User: The target is a Lactobacillus DUF1659 domain-containing protein: MNFTLADQSIQYTFKAEKYDKGQMQRSLQNVKLDASPESLVKVGQAISKLQGDELAALTLVQKHNLTLA

The starting nanobody is: QVQLQESGGGLVQPGGSLRLSCAASGFTFKDYDMSWVRQAPGEGREWVSDILSSDGSTFYADSVKGRFTIARDNVKNTLYLLMDSLKSDDTAVYYCARLGDPSDYGGPGDVHWGQGTQVTVSS

Where do they meet?

Expert: Mainly along the target's S39–Q51 helix and a neighbouring strand and loop. Binder W47 and F59 cover hydrophobic residues around target V43, while binder L99 and W113 meet target L50. Numbering is sequential along each chain. All structures and binding effects here are computed, not measured.

User: Does D50R/A97V leave binding unaffected?

Expert: No, predicted binding drops. Binder D50 grazes target V43, A46 and L50, and binder A97 grazes L50. The variant has no reliable pose, but arginine may suit this nonpolar patch poorly.

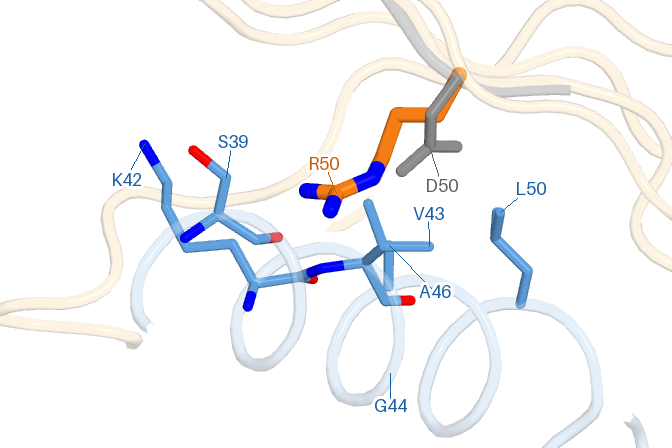
D50R overlaid on the earlier pose near target V43, A46 and L50, with the old side chain gray, the new orange and target residues blue. Only one of the repeated predictions is pictured each time, with dashes for its possible hydrogen bonds; only those that persist from model to model count as bonds in the text.

User: Should F59T/L99T bind worse than the parent sequence?

Expert: Yes, far worse in the model. Binder F59 covers target A35, L40 and V43, and binder L99 meets A46 and L50. The new placement is uncertain, but small, polar threonines probably sacrifice hydrophobic packing.

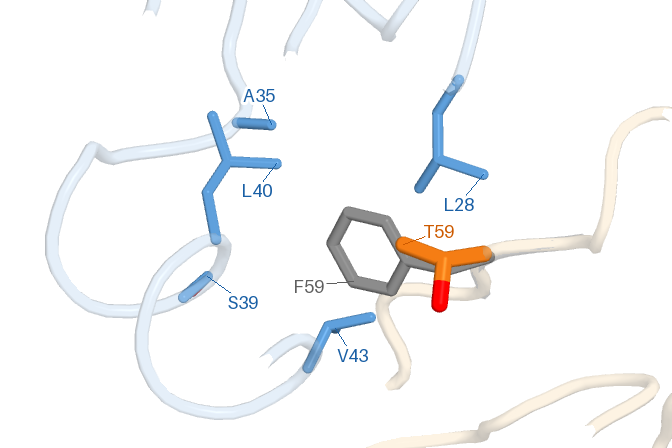
F59T superimposed on the earlier pose beside target A35, L40 and V43.

User: Is the target bound less tightly after D33N/S35Y?

Expert: Yes, by prediction. In CDR1, D33 skims target K42 and S35 skims target L50. Without a dependable new pose, lost charge attraction and crowding remain guesses.

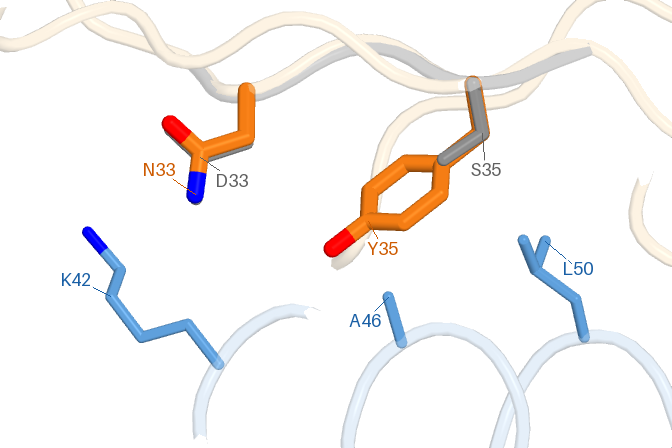
D33N/S35Y overlaid on the earlier pose near target K42 and L50.

User: Following D50W/P102E, how does binding compare?

Expert: It is predicted to weaken. Binder P102 has no stable target contact, while binder D50 lies at the helix, where tryptophan may not fit. The variant's pose is too uncertain to tell.

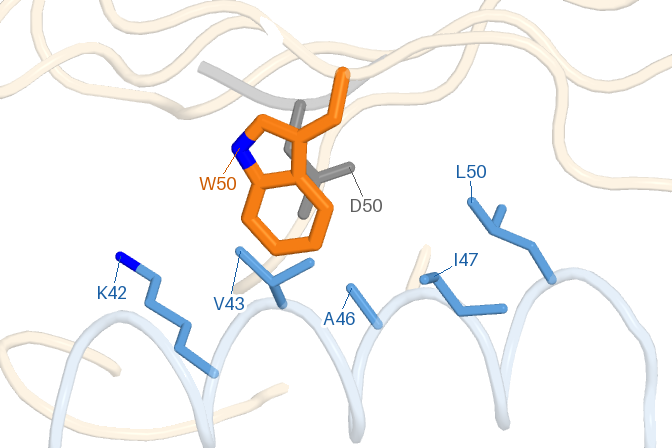
D50W beside target V43, A46 and L50.

User: Is it true that D33R/Y105N makes no difference?

Expert: No, computed binding falls sharply, with no trustworthy pose. Arginine might repel target K42, and asparagine lacks the ring that binder Y105 rests against target K49.

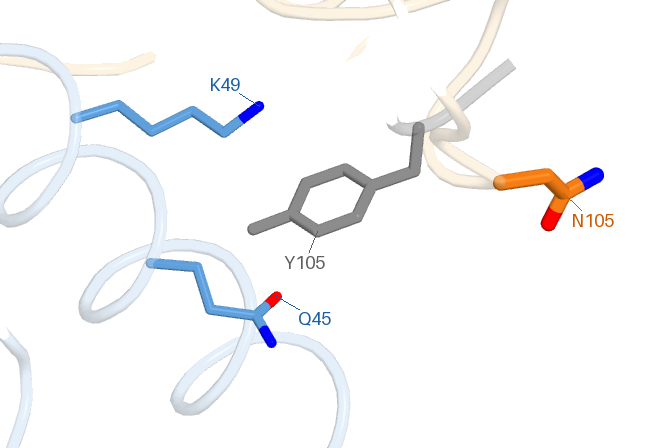
Y105N placed on the earlier pose near target Q45 and K49.

User: Should we expect L52F/S57D to bind worse?

Expert: No, it is predicted to bind better, and becomes the parent sequence. In CDR2, L52 reaches only target S39, whereas F52 also covers K42 and V43. Binder S57 has no steady partner, but D57 forms a salt bridge with target K32. The broader ring, the complementary charge or both could be responsible.

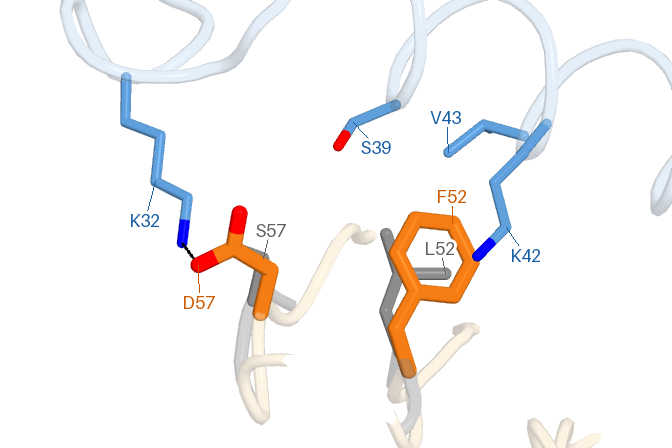
L52F/S57D with target K32, S39, K42 and V43.

User: Will S103D/G107W loosen binding?

Expert: No, modelled binding is far tighter, so both mutations join the parent sequence. Binder 103 has no lasting contact before or after. Binder G107 has none either, but W107 lies against target Q45 and L55. That added surface plausibly drives the gain, though this round doesn't isolate it. Elsewhere, binder S35 and W47 gain packing, while binder D110 loses its salt bridge to target K49.

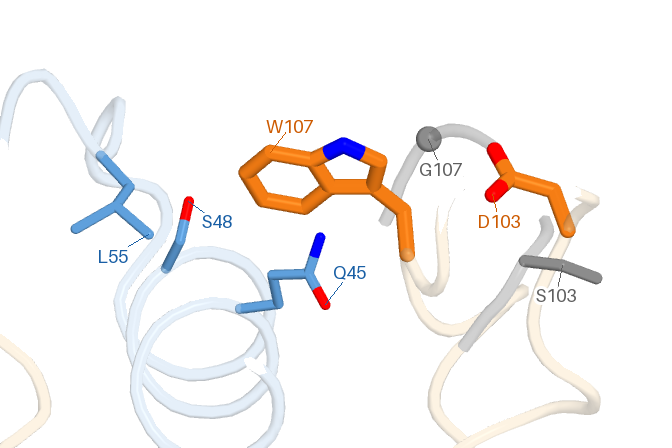
S103D/G107W near target Q45, S48 and L55, with the old binder overlaid on the new pose.

User: How does D57W/P108L compare with this parent sequence?

Expert: It is predicted to bind far worse. Binder W57 touches target K32, D34 and A35 but cannot keep the salt bridge. Binder P108 sits against target Q45 and K49, whereas leucine only brushes K49. Backbone hydrogen bonds from binder T58 and Y105 also disappear.

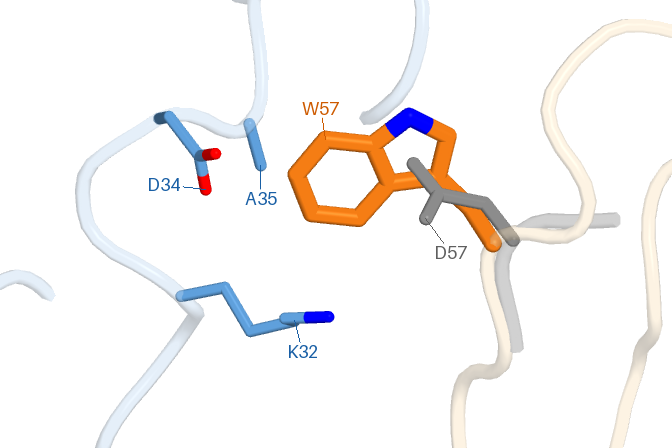
D57W beside target K32, D34 and A35.

User: Would F52Y/F59T leave binding unchanged?

Expert: No, expected binding drops steeply, and the variant cannot be placed reliably. Both binder phenylalanines normally meet target V43. F59T again accompanies a large loss, suggesting that its ring matters, although neither round tests it alone.

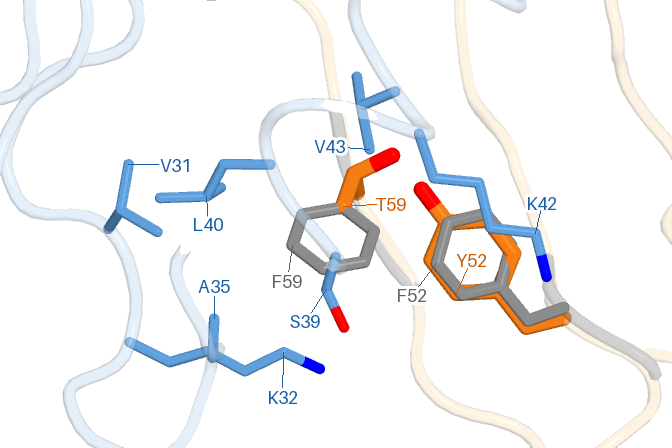
F52Y/F59T overlaid on the earlier pose around target A35, S39, L40 and V43.

User: Should F52Q/W107I bind worse than the parent sequence?

Expert: Yes, much worse, by prediction. Binder Q52 hydrogen-bonds to target S39 but gives up the ring's packing, while binder I107 hardly reaches target Q45 and misses L55. Polar bonding apparently cannot repay the lost aromatic surface.

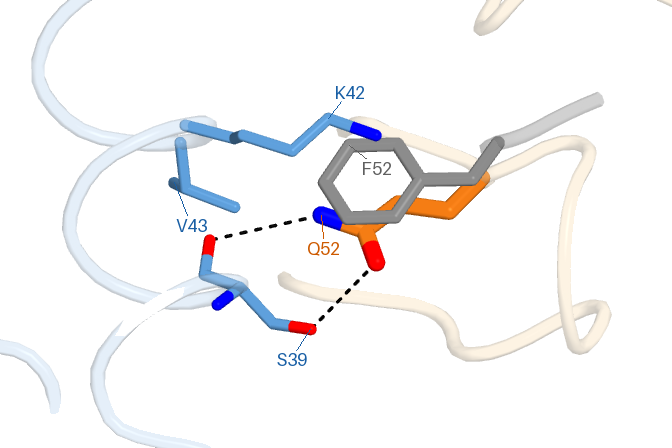
F52Q with target S39, K42 and V43.

User: Is the target held less tightly after S54D/W107N?

Expert: Yes, in the model. Binder 54, previously unengaged, gains a salt bridge to target K42. Binder N107 hydrogen-bonds to target Q45 but loses L55, and the missing tryptophan packing probably outweighs these gains.

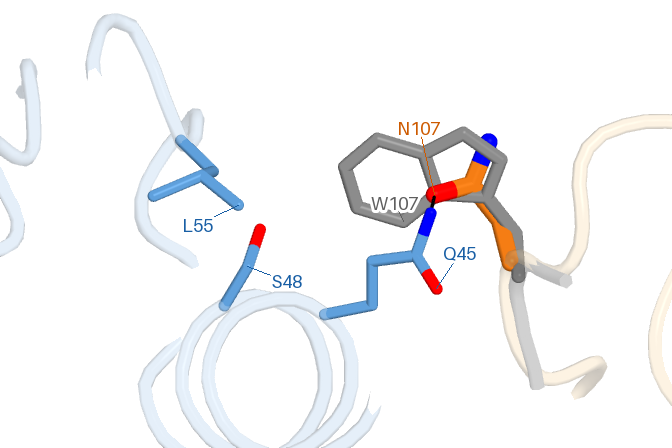
W107N with target Q45, S48 and L55.

User: Following S54A/G109Y, how does the binder fare?

Expert: Predicted binding is far weaker. Binder 54 stays unengaged. Binder Y109 presses on target K49, which glycine only skims, but binder W107 loses target L55 and binder Y105 loses its backbone bond to Q45. The bulk may displace CDR3.

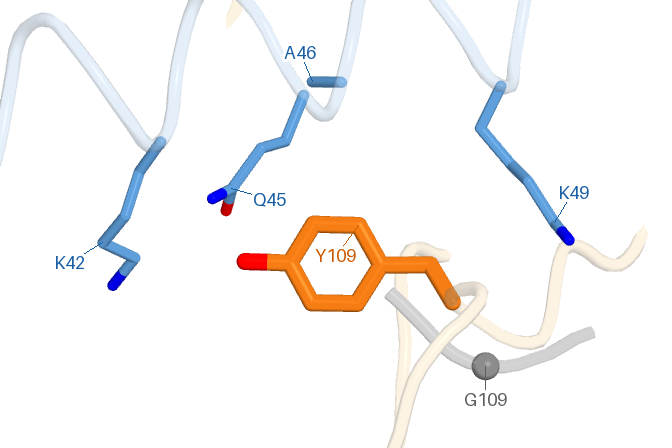
G109Y near target Q45, A46 and K49.

User: Is binding unaffected by D33Y/P108S?

Expert: No, it is computed to fall greatly. The mutations remove binder D33, now salt-bridged to target K42, and the proline lying against target Q45 and K49. Either loss could matter, as no clear pose emerges.

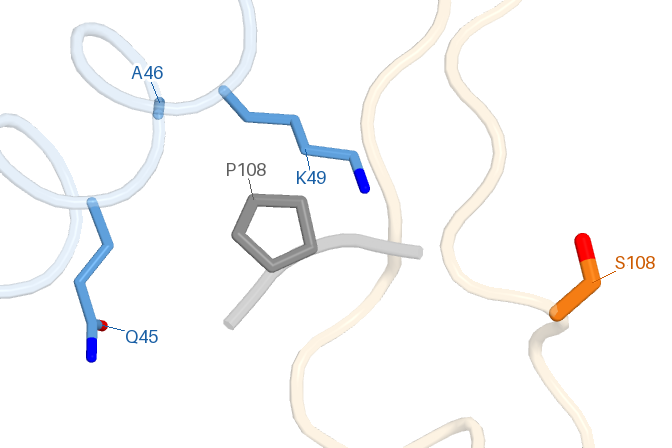
P108S superimposed on the earlier pose by target Q45 and K49.

User: Should Y105H/W107Q be a weaker binder?

Expert: Yes, it is predicted to be weaker. Binder H105 loses the backbone hydrogen bond to target Q45, and binder Q107 keeps Q45 but not L55. The salt bridge from binder D110 to target K49 returns, seemingly without compensating.

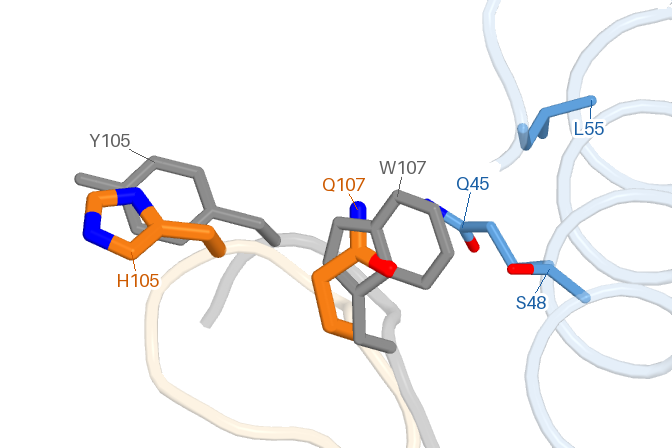
Y105H/W107Q near target Q45, S48 and L55.

User: Will binding be looser after P108V/G109N?

Expert: Yes, far looser in the prediction. Neither new residue keeps steady contact, so their hold on target Q45 and K49 goes. Rigid proline and flexible glycine may together shape a turn that the replacements disfavor.

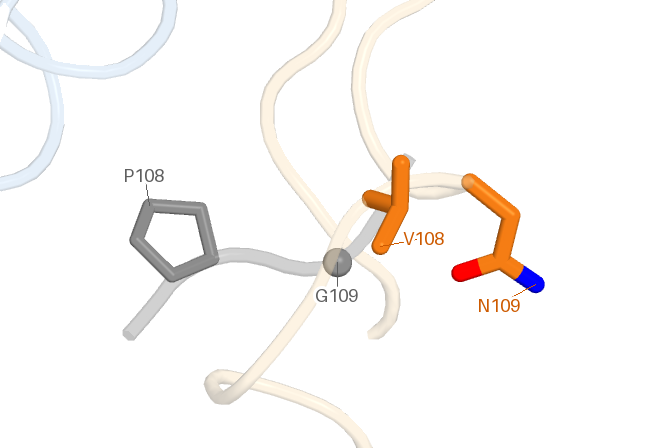
P108V/G109N with the old binder overlaid on the new pose and no target residue near enough to draw.

User: How does P108F/V111F compare with the parent sequence?

Expert: Modelled binding is much worse. Binder F108 retains target Q45 but loses K49, and binder F111 meets K49 and L50 just as valine does. Binder S35, T58 and F59 lose contacts too, suggesting that the larger rings shift the fit.

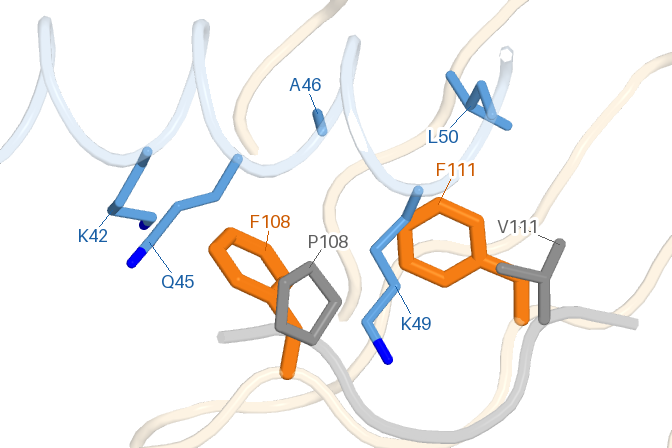
P108F/V111F beside target Q45, K49 and L50.

User: Does T58P/W107D leave binding as it is?

Expert: No, predicted binding drops heavily. Binder 58 loses its backbone hydrogen bond to target K32, perhaps because proline lacks an amide hydrogen. Binder D107 merely grazes target Q45 and K49, leaving L55.

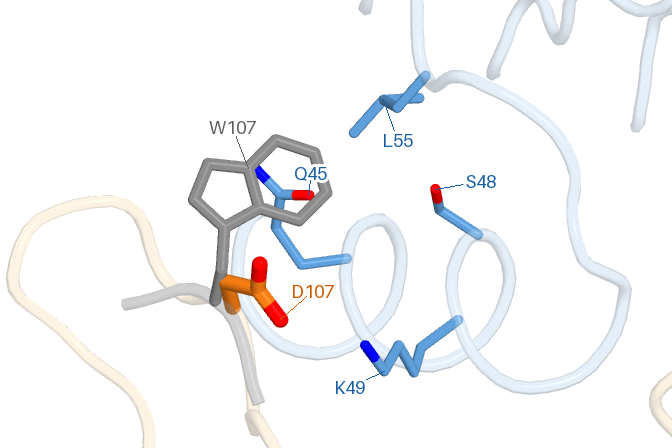
W107D with target Q45, K49 and L55.

User: Which design comes out best overall?

Expert: The one carrying L52F/S57D/S103D/G107W, with a confidently modelled interface and far better predicted binding than the start: QVQLQESGGGLVQPGGSLRLSCAASGFTFKDYDMSWVRQAPGEGREWVSDIFSSDGDTFYADSVKGRFTIARDNVKNTLYLLMDSLKSDDTAVYYCARLGDPDDYGWPGDVHWGQGTQVTVSS

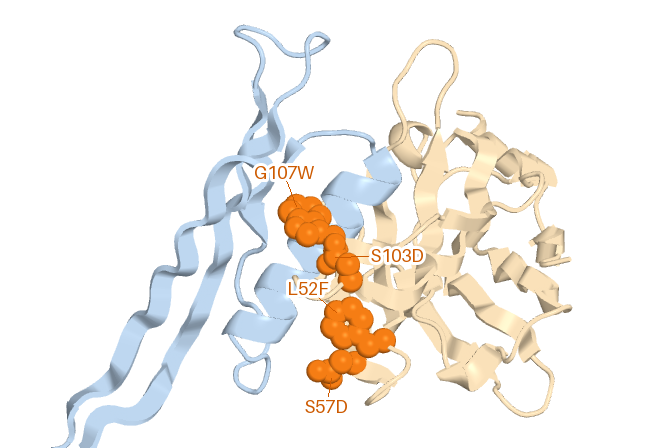
The final complex, with the target pale blue, the binder pale orange and side chains changed from the start as orange spheres.

User: What does this target want from a binder?

Expert: The predictions favor broad nonpolar coverage of its helix: binder aromatics W47, F52 and F59 around target V43, binder L99, V111 and W113 around target L50, and binder W107 across target Q45 and L55. They also favor acidic residues at binder 33 and 57, facing target K42 and K32 respectively, and keeping binder P108, G109 and the backbone bonds of T58 and Y105.

They argue against trading interface rings for smaller or polar side chains, even when a new hydrogen bond forms, and against bulk at binder 50, 108 or 109. Because every round pairs mutations, these preferences for individual positions remain inferences.